Designing an antibody Fv against a MarR family protein

The starting design was an antibody Fv, modelled against a MarR family protein from Paraoerskovia marina.

Target sequence: MTPSDPVRRRLAAISSTTLTMQQLRVLAILHAHGPQRATELANRLQVSAATTSGILDRLEAGGYLERRQHELDGRARAITLTPHGRASILAVVD

Starting design: VH: EVQLVESGGGLVQPGGSLRLSCAASGFTISDYFIHWVRKAPGKGLEWVARINVQVSATRYADSVKGRFTISADTSKNTAYLQMNSLRAEDTAVYYCSRAELGPDAAFDYWGQGTLVTVSS VL: DIQMTQSPSSLSASVGDRVTITCRASQDISIYLAWYQEKPGKAPKLLIYSADKLASGVPSRFSGSRSGTDFTLTISSLQPEDFATYYCQQYKIIPLTFGQGTKVEIK

Modelled complex:
């Protein structure tokens, strides 16, 4: 494998992160699709609401995302990346 | 040198209000969590509130929700705890502390504390 | 909410003793546990984070360990400056919660 192999680069970035694969999946979804509700994340991850909630709780406690009431677009309890969360997923996907 | 210095404690009557300050030096608060933790007489440590300063997102213990407000002023590198509708059980030494964002978000630096006494 | 239960509430020990304090979480908290030292009139001080990692500047006689939801702080050879109250704290999820504390007293 050469250093330019995109698969090799992503595996190296994943190996150096402290985030689990499920945590990375959540951040990647938020990065790609913008703010989400917990039900939308559970559907995209194909896991239970309880599993999604546990992942979100840990990520919020670490400052990667926040759950907020969206006043501008009418969505309640939108889950959004923080600058720390965005920086973390960018180190992995690009 | 990282430092946190609390101020604004004092004696206040039940139902009163008080604002605590947490002045930070040696680091920029906008890159951290800032927490308030209290220790009531004869009791242990109790977490009170957190602000994610990057995004001004706040979380509170149930015992203070609706009465206390944590905030930050990045231009002064200072966090605040506005305490309203104070009760006797809010009597405590109040500490501010810092935590890194990410997996190692333990409270790595603490201030010396400021005493709040709620008494008639 | 996650309840943290420390034991013992207090203990008496002599300089040079090996001291062990335990903390049990009411549910899984993975490695997201910290230990703090508190002395009268002083700020709490971080000793251990991530269950077993020593904080910067903390003497190597302090160590932490985990077995499931049971966590242990060990002082291998107690020194005069170690007489203090010790707290465990989970930081896996909000609300963040502390154990009730363990006072280590001179015998």
């Amino acid at each position: 494998m050469t250093p330019s192999d995109p698969v090799r680069r992503r595996l190296a970035a994943i190996s150096s992160t402290t985030l689990t694969m499920q945590q990375l999946r959540v951040l990647a979804i938020l990065h790609a699709h913008g703010p989400q509700r917990a039900t939308e994340l559970a559907n995209r991850l194909q896991v239970s609401a309880a599993t999604t909630s546990g992942i979100l709780d840990r990520l919020e406690a670490g400052g990667y995302l926040e759950r907020r009431q969206h006043e501008l677009d009418g969505r309640a309890r939108a889950i959004t990346l923080t600058p720390h969360g965005r920086a973390s997923i960018l180190a992995v996907v690009d | 040198e990282v430092q946190l210095v609390e101020s604004g404690g004092g004696l206040v009557q039940p139902g009163g209000s008080l604002r605590l300050s947490c002045a930070a030096s040696g680091f920029t608060i906008s890159d951290y969590f800032i927490h308030w933790v209290r220790k009531a007489p004869g009791k242990g440590l109790e977490w009170v509130a957190r602000i994610n300063v990057q995004v001004s997102a706040t979380r509170y213990a149930d015992s203070v929700k609706g009465r206390f407000t944590i905030s930050a002023d990045t231009s002064k590198n200072t966090a605040y705890l506005q305490m309203n509708s104070l009760r006797a059980e809010d009597t405590a030494v109040y500490y501010c502390s810092r935590a890194e964002l990410g997996p190692d978000a333990a409270f790595d630096y603490w201030g010396q504390g400021t005493l709040v006494t709620v008494s008639s | 909410d996650i309840q943290m239960t420390q034991s013992p509430s207090s203990l008496s020990a002599s300089v040079g003793d090996r001291v062990t304090i335990t903390c049990r979480a009411s549910q899984d908290i993975s490695i997201y546990l910290a230990w703090y030292q508190e002395k009268p009139g002083k700020a709490p001080k971080l000793l251990i984070y991530s269950a077993d990692k020593l904080a910067s500047g903390v003497p190597s006689r302090f160590s932490g360990s985990r077995s499931g939801t049971d966590f242990t702080l060990t002082i291998s050879s107690l020194q005069p400056e170690d007489f203090a109250t010790y707290y465990c704290q989970q930081y896996k999820i909000i609300p963040l919660t502390f154990g009730q504390g363990t006072k280590v007293e001179i015998k």

Numbering is sequential along each chain; antibody residues are marked VH or VL, and unmarked residues belong to the target. The Fv sat across the helix carrying Asp57 to Gly62, the following loop and the strand at Glu66. CDR-H2 reached Glu60, Glu66 and Thr82 to His84, CDR-H3 lay against Arg58, Gly62, His84 and Thr18, and VL gathered around Asp57 and Arg58. All structures and outcomes here are model-based predictions, untested by experiment. Each design was compared with the parent sequence, meaning the best one up to that point.

Design 1. VH Phe33 went to Leu, VH Arg50 to Phe and VH Ala57 to Leu. The phenylalanine had covered Ala61, Gly62 and Gly63, the arginine had bonded to the Glu60 backbone and paired with Glu66, and the alanine had rested on Glu66. The design was far inferior by the score, with no reliable pose. Putting hydrophobic groups in place of a cation beside two glutamates was a plausible cost.

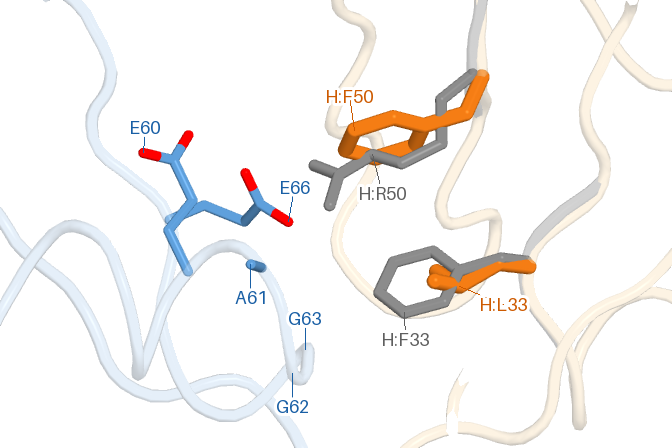
VH Phe33 to Leu and VH Arg50 to Phe, overlaid on the parent pose near Glu60 to Gly63 and Glu66, with old side chains gray, new ones orange and target residues blue. In every panel, a dashed line is a polar contact in that particular model; the description keeps to bonds found in a majority of the models.

Design 2. Four VH mutations came together: Phe33 to Tyr over the Ala61 to Gly63 turn, Ala57 to Lys beside Glu66, Gly102 to Leu and Pro103 to Leu. The glycine had made backbone hydrogen bonds to Arg58 and Gly62, and the proline had touched Thr18. The score fell far below the parent's, and the model could not place the Fv confidently. Replacing a Gly-Pro pair may have reshaped CDR-H3.

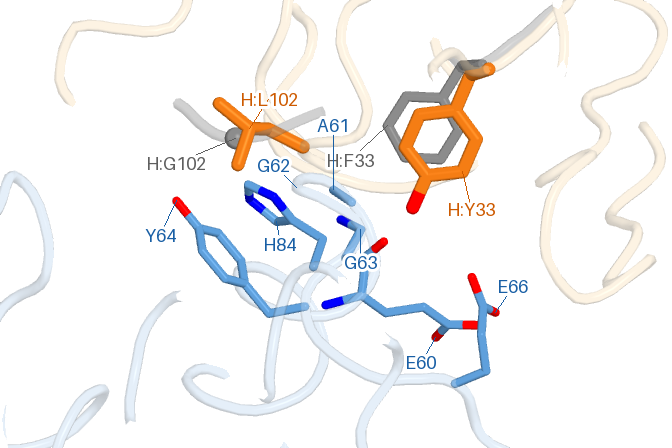
VH Gly102 to Leu and VH Phe33 to Tyr, overlaid on the parent pose near Glu60 to Tyr64 and His84.

Design 3. VH Phe33 became Ser and VH Gly102 became Glu, altering two residues that met the target at Gly62. This too was far inferior, without a dependable pose. A backbone lying so close to the target probably left little room for a side chain, although serine also gave up hydrophobic cover.

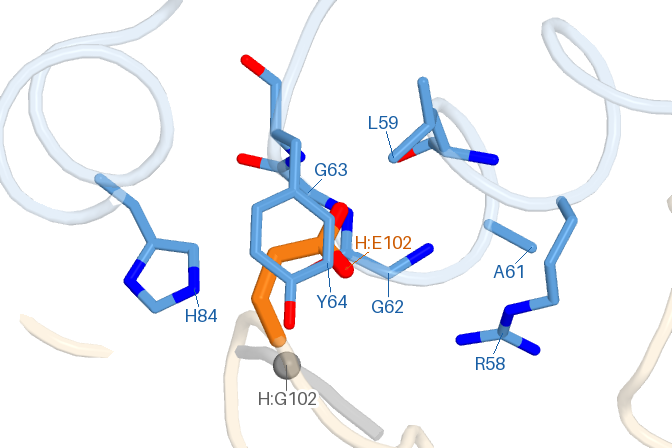
VH Gly102 to Glu, overlaid on the parent pose near Arg58, Gly62 and His84.

Design 4. VH Arg50, the partner of Glu60 and Glu66, was changed to Tyr, and VL Ile93, which lay on Asp57, to His. By the score the pair was much inferior, and no convincing complex emerged. Tyrosine can donate a hydrogen bond, but it probably could not replace arginine's charge and multiple donors.

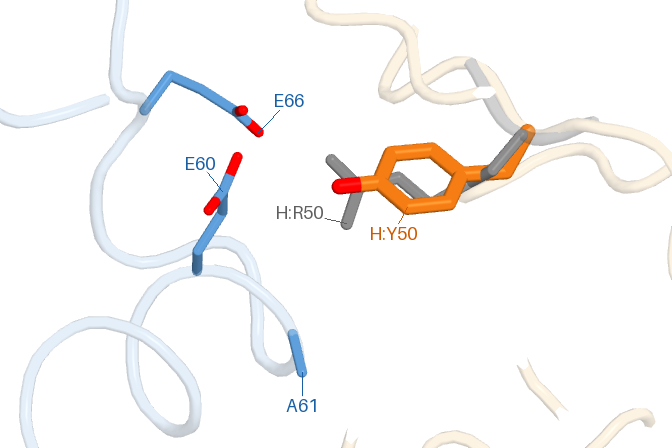
VH Arg50 to Tyr, overlaid on the parent pose near Glu60, Ala61 and Glu66.

Design 5. VH Phe33 went to Tyr at the Ala61 to Gly63 turn, and VL Tyr32, which leaned on Arg58, went to Asn. The result was far inferior and the pose uncertain. The added hydroxyl may have crowded the turn, but the VL mutation could also have been responsible.

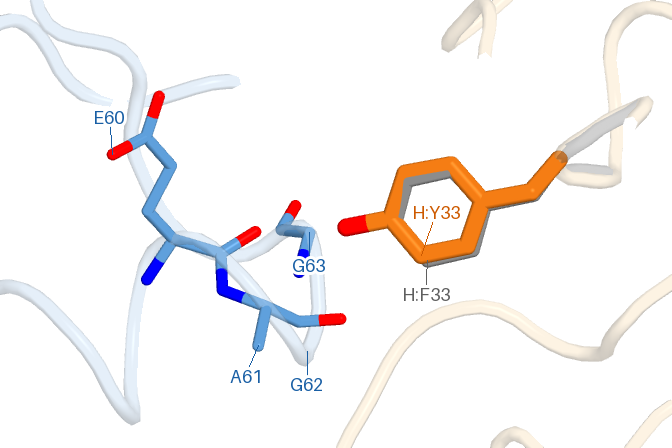
VH Phe33 to Tyr, overlaid on the parent pose near Glu60 to Gly63.

Design 6. VH Gln54, which touched Pro83 and bonded to the His84 backbone, became Glu. VL Lys92, whose backbone bonded to Arg58, became Gln. The design was superior by the score and became the parent sequence. VH Glu54 kept only the Pro83 contact, while VL Gln92 kept its bond and also packed against Arg58. Removing a positive charge beside that arginine may have outweighed the drawbacks: VH Val55 left Thr82, and VH Arg59 came close to the like-charged Arg67.

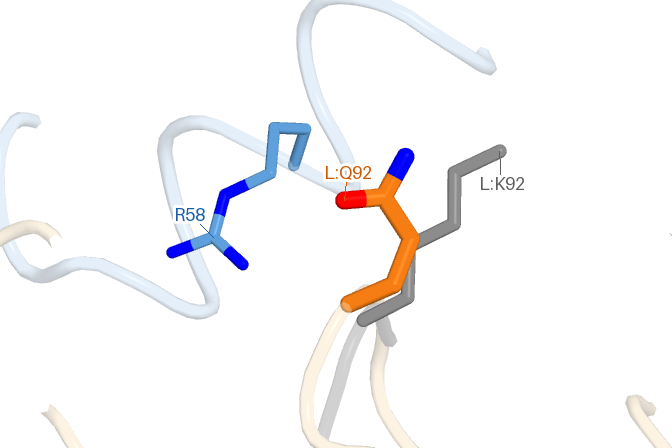
VL Lys92 to Gln beside Arg58.

Design 7. The mutations were VH Val55 to Ile, VH Ser56 to Tyr, VH Leu101 to Ala and VL Tyr32 to Thr. The valine backbone had bonded to Arg68, which the serine grazed; the leucine had lain on His84 and the tyrosine on Arg58. The score was far inferior, with no settled pose. Extra bulk near Arg68 and reduced cover on His84 were both possible causes.

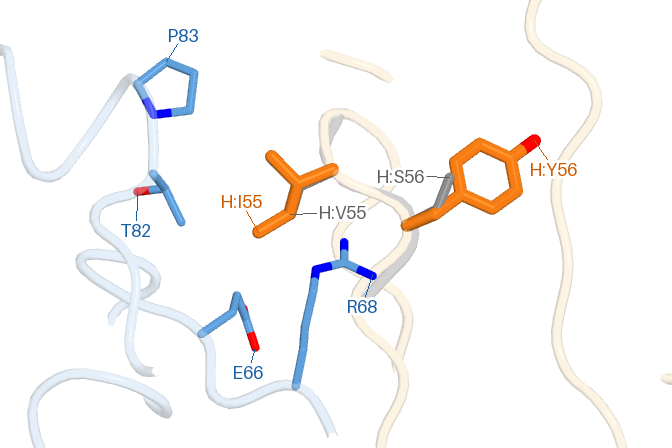
VH Val55 to Ile and VH Ser56 to Tyr, overlaid on the parent pose near Glu66, Arg68, Thr82 and Pro83.

Design 8. VH Ser30, which had no steady contact, went to Arg; VH Val55, by Arg68, to Thr; and VL Ile93, on Asp57, to Ala. This proved superior and was carried forward. VH Thr55 hydrogen-bonded to Glu66 and packed against it and Thr82, VL Ala93 still reached Asp57, and VH Arg30 stayed clear of the target. VH Arg50 exchanged its Glu66 salt bridge for a bond to the Ala61 backbone, and VL Gln92 lost its bond to Arg58. Threonine likely helped by offering the carboxylate a hydroxyl while keeping valine's shape.

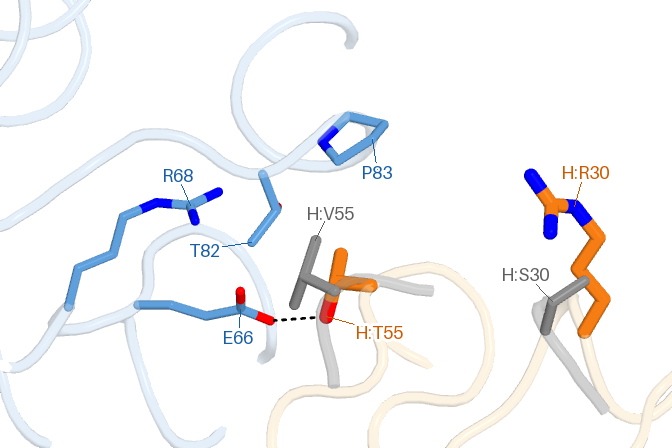
VH Val55 to Thr and VH Ser30 to Arg, shown with Glu66, Arg68, Thr82 and Pro83.

Design 9. VH Leu101, on His84, became Pro, and VL Leu96, which made no lasting contact, became Phe. The score was again superior, and both mutations were kept. The proline preserved the His84 contact and the phenylalanine reached Ala61. A stiffer CDR-H3 and new cover for an exposed methyl group could each have contributed.

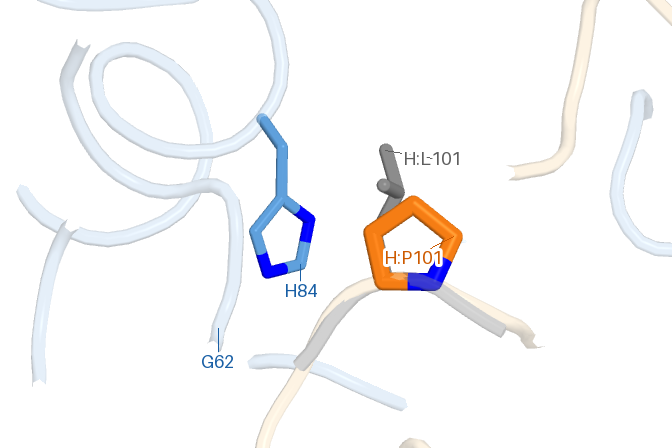
VH Leu101 to Pro near Gly62 and His84, with the earlier binder overlaid on the new pose.

Design 10. VH Glu54, against Pro83, was shortened to Asp, and VL Phe96, against Ala61, became Arg. The design ranked as far inferior and had no trustworthy pose. A charge probably suited the alanine contact poorly, and aspartate may have fallen short of Pro83.

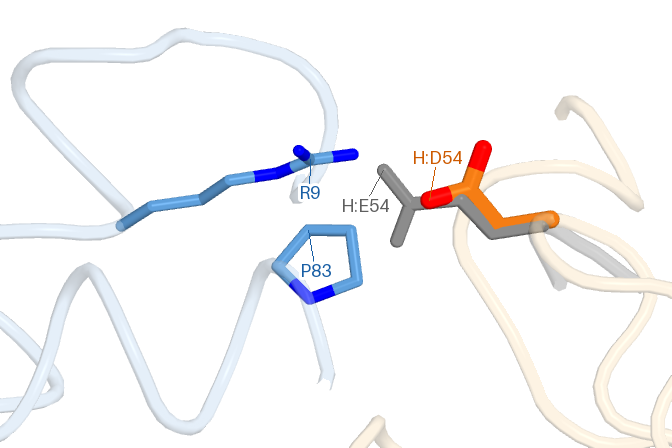
VH Glu54 to Asp, overlaid on the parent pose near Arg9 and Pro83.

Design 11. VH Ala57 went to Ile and VL Ile94 to Met; they had touched Glu66 and Glu60, respectively. The score was inferior by a wide margin, and the placement was unreliable. A branched hydrocarbon may have crowded Glu66 without offering a polar partner.

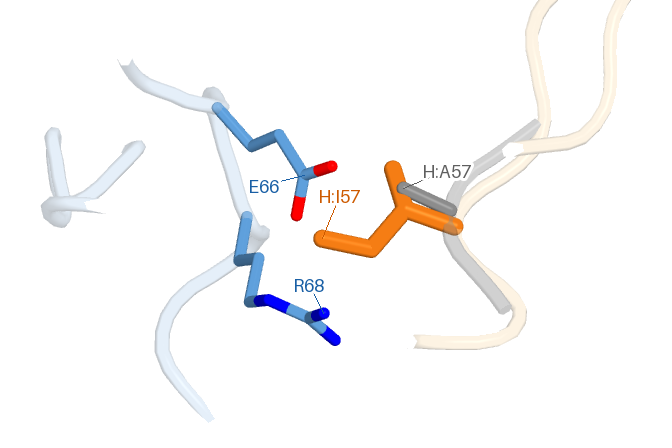
VH Ala57 to Ile, overlaid on the parent pose near Glu66 and Arg68.

Design 12. VH Phe33, by then resting on Gly62 and Gly63, became Leu. VH Ala105 became Pro and VL Ile31 became Asn, neither having held a steady contact. The combination was superior and became the parent sequence. VH Leu33 only brushed Ala61, but VH Pro105 packed on Gly62; VL Asn31 remained out of contact. The VH Pro103 backbone bonded to Arg58, and VL Gln92 to the Gly54 backbone. The new proline may have taken over covering the turn. Leucine at VH 33, also present in design 1, was evidently acceptable in this setting.

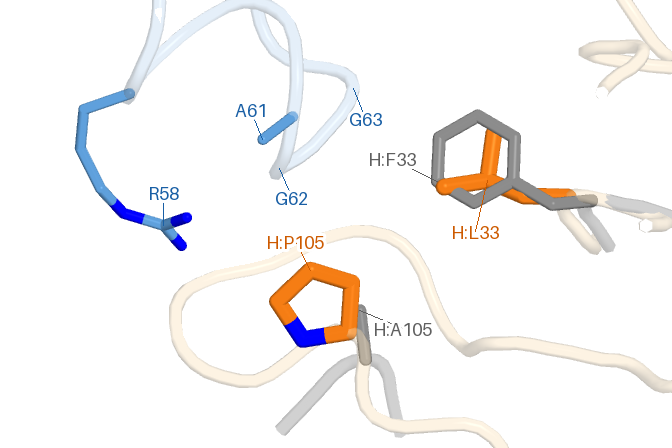
VH Phe33 to Leu and VH Ala105 to Pro near Arg58 and Ala61 to Gly63.

Design 13. VH Ala57, on Glu66, went to Ser; VH Asp104, grazing Arg58, to Ser; and VL Phe96, on Ala61, to Gly. By the score this was inferior. Both serines kept the old contacts, but the glycine touched nothing. Although VL Ile94 reached Ala61, the hydrogen bonds from VH Arg50 to Ala61 and VL Tyr91 to Arg58 disappeared. Removing the ring probably loosened the fit around the helix.

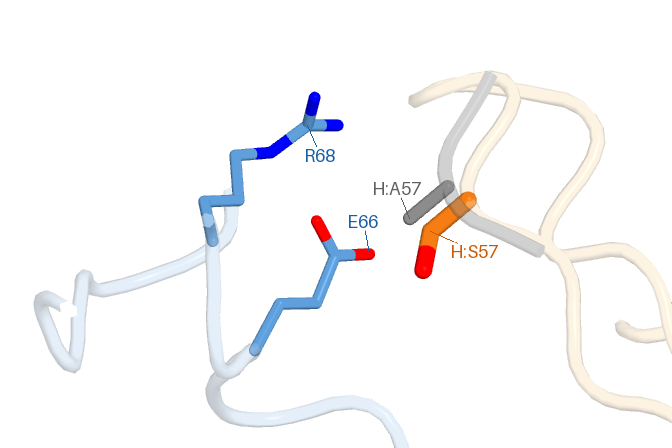
VH Ala57 to Ser near Glu66 and Arg68.

Design 14. VH Thr55 became Arg, VH Arg59 became Asn and VH Pro101 became Arg. The threonine had bonded to Glu66 and Arg68 and touched Thr82 and Pro83, the arginine had paired with Glu60 while lying near Arg67, and the proline had met His84. The outcome was far inferior, with no credible pose. Arginine was probably too large for the threonine's niche, and the Glu60 salt bridge was no longer possible.

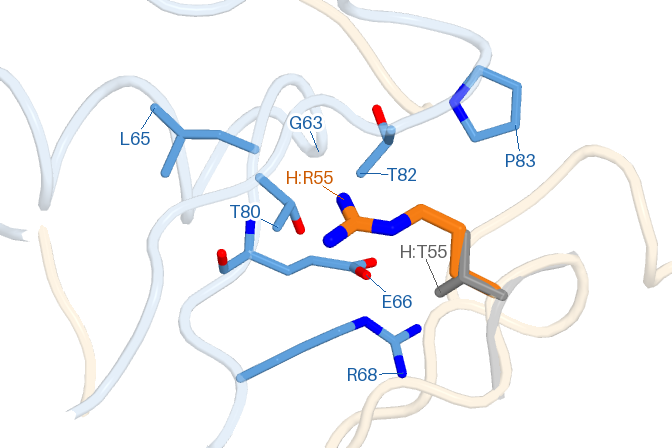
VH Thr55 to Arg, overlaid on the parent pose near Glu66, Arg68, Thr82 and Pro83.

Design 15. In VH, Asn52 went to Val, Glu54 to Phe and Ala57 to Met. The asparagine had bonded to Glu66, the alanine had packed against it, and the glutamate now paired with Arg8 besides touching Pro83. This scored as far inferior, and the pose was doubtful. Making CDR-H2 hydrophobic likely left target charges without partners.

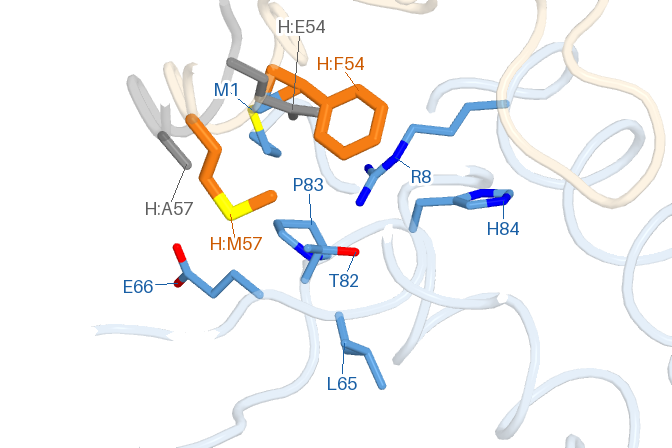
VH Glu54 to Phe and VH Ala57 to Met near Arg8, Glu66 and Pro83.

Design 16. VH Glu54, by Arg8 and Pro83, became Arg; VH Ala57, on Glu66, became Val; and VL Tyr32, on Arg58, became Phe. The design was far inferior to the parent, again lacking a reliable pose. Reversing the charge next to Arg8 was one likely cost.

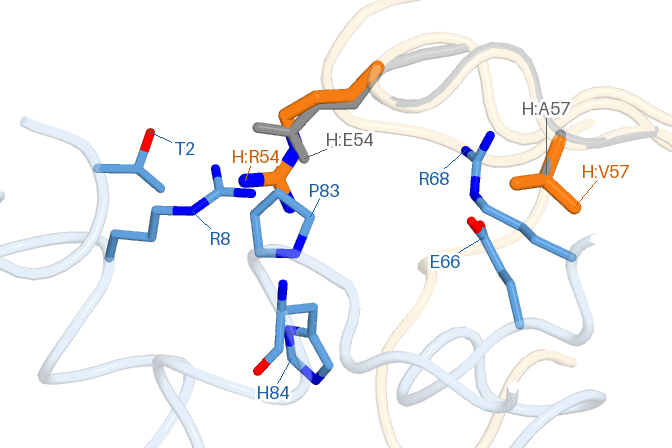
VH Glu54 to Arg and VH Ala57 to Val, overlaid on the parent pose near Arg8, Glu66 and Pro83.

Design 17. VH Ala57 went to Tyr, VL Tyr32 to Ser, VL Asp52 to Ser and VL Ile94 to Leu. The aspartate had made no steady contact; the others had touched Glu66, Arg58 and Glu60, respectively. The score was superior, and all four were carried forward. VH Tyr57 lay across Glu60, Glu66, Arg67 and Arg68, hydrogen-bonding to Glu60 and the Arg67 backbone. VL Ser32 bonded to Arg58, VL Leu94 stayed on Glu60, and VL Ser52 remained free. VH Pro105 gained Ala61, while VL Tyr91 and VL Gln92 lost their bonds to Arg58 and Gly54. Tyrosine may have suited this charged surface by combining a flat ring with a far-reaching hydroxyl, which no earlier substitute there offered.

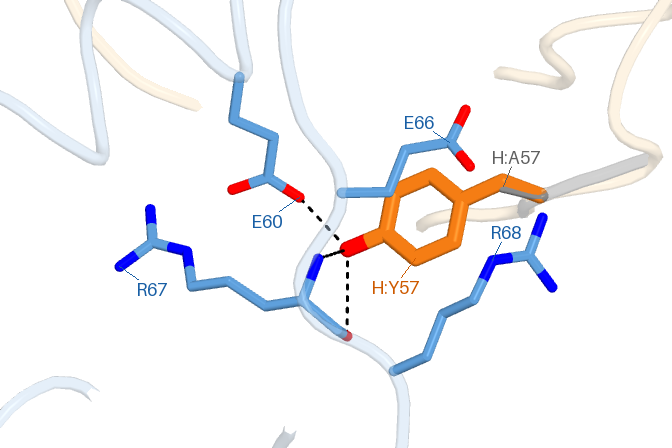
VH Ala57 to Tyr with Glu60, Glu66, Arg67 and Arg68.

Design 18. VH Arg50, bonded to the Glu60 and Ala61 backbones, became Asn; VH Pro101, on His84, became Gly; and VH Pro105, on Ala61 and Gly62, became Val. The design was far inferior by the score. The asparagine lost touch with the target, the glycine only skimmed Gly62 and His84, and the valine kept just Ala61. VL Leu94 also left Glu60. Regaining the VL Gln92 bond to Gly54 and separating VH Arg59 from Arg67 did not compensate. Asparagine was probably too short, and CDR-H3 too flexible without these prolines.

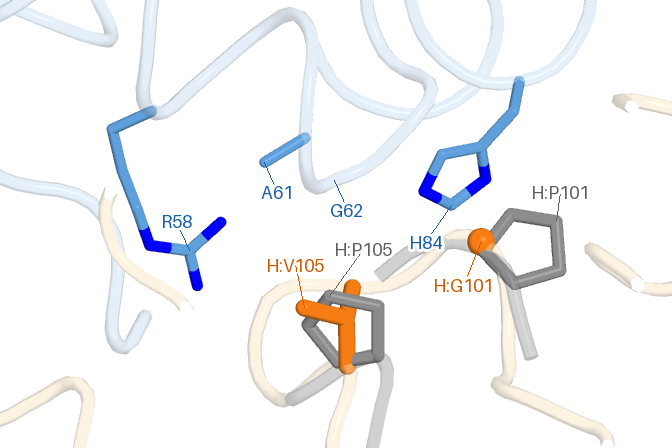
VH Pro105 to Val and VH Pro101 to Gly near Arg58, Ala61, Gly62 and His84.

Design 17 was the best overall, combining the mutations of designs 6, 8, 9, 12 and 17. It was far superior to the start by the score, with a confidently predicted interface.

Final design: VH: EVQLVESGGGLVQPGGSLRLSCAASGFTIRDYLIHWVRKAPGKGLEWVARINVETSYTRYADSVKGRFTISADTSKNTAYLQMNSLRAEDTAVYYCSRAEPGPDPAFDYWGQGTLVTVSS VL: DIQMTQSPSSLSASVGDRVTITCRASQDISNSLAWYQEKPGKAPKLLIYSASKLASGVPSRFSGSRSGTDFTLTISSLQPEDFATYYCQQYQALPFTFGQGTKVEIK

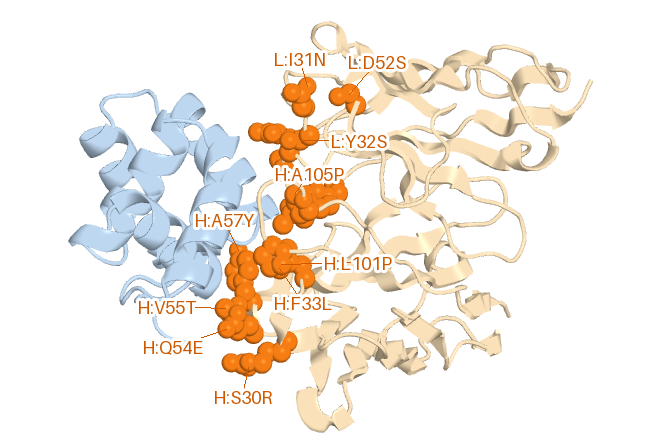
The final complex, with the target pale blue, the binder pale orange and side chains that differ from the start as orange spheres.

Because mutations always came in groups, individual preferences remain inferences. Around Glu60 and Glu66, the predictions favored hydrogen-bond donors: VH Arg50 reaching the Glu60 and Ala61 backbone, VH Asn52 and the compact VH Thr55 meeting Glu66, VH Tyr57 spanning helix and strand, and VH Arg59 pairing with Glu60. From Ala61 and Gly62 across to His84 and Thr18, they favored close nonpolar cover from VL Phe96 and VH Pro101, Pro103 and Pro105, with VH Gly102 allowing a backbone bond to Gly62. Arg58 was best served by neutral polar partners, VL Ser32 and VL Gln92, flanked by the aliphatic VL Ala93 on Asp57 and VL Leu94 on Glu60. Beside Pro83, glutamate was preferred at VH 54. The predictions argued against replacing VH Arg50, adding a side chain at VH 102, enlarging VH 55, placing larger aliphatic groups at VH 57, or trading the rings at VH 101 and VL 96 for glycine or arginine.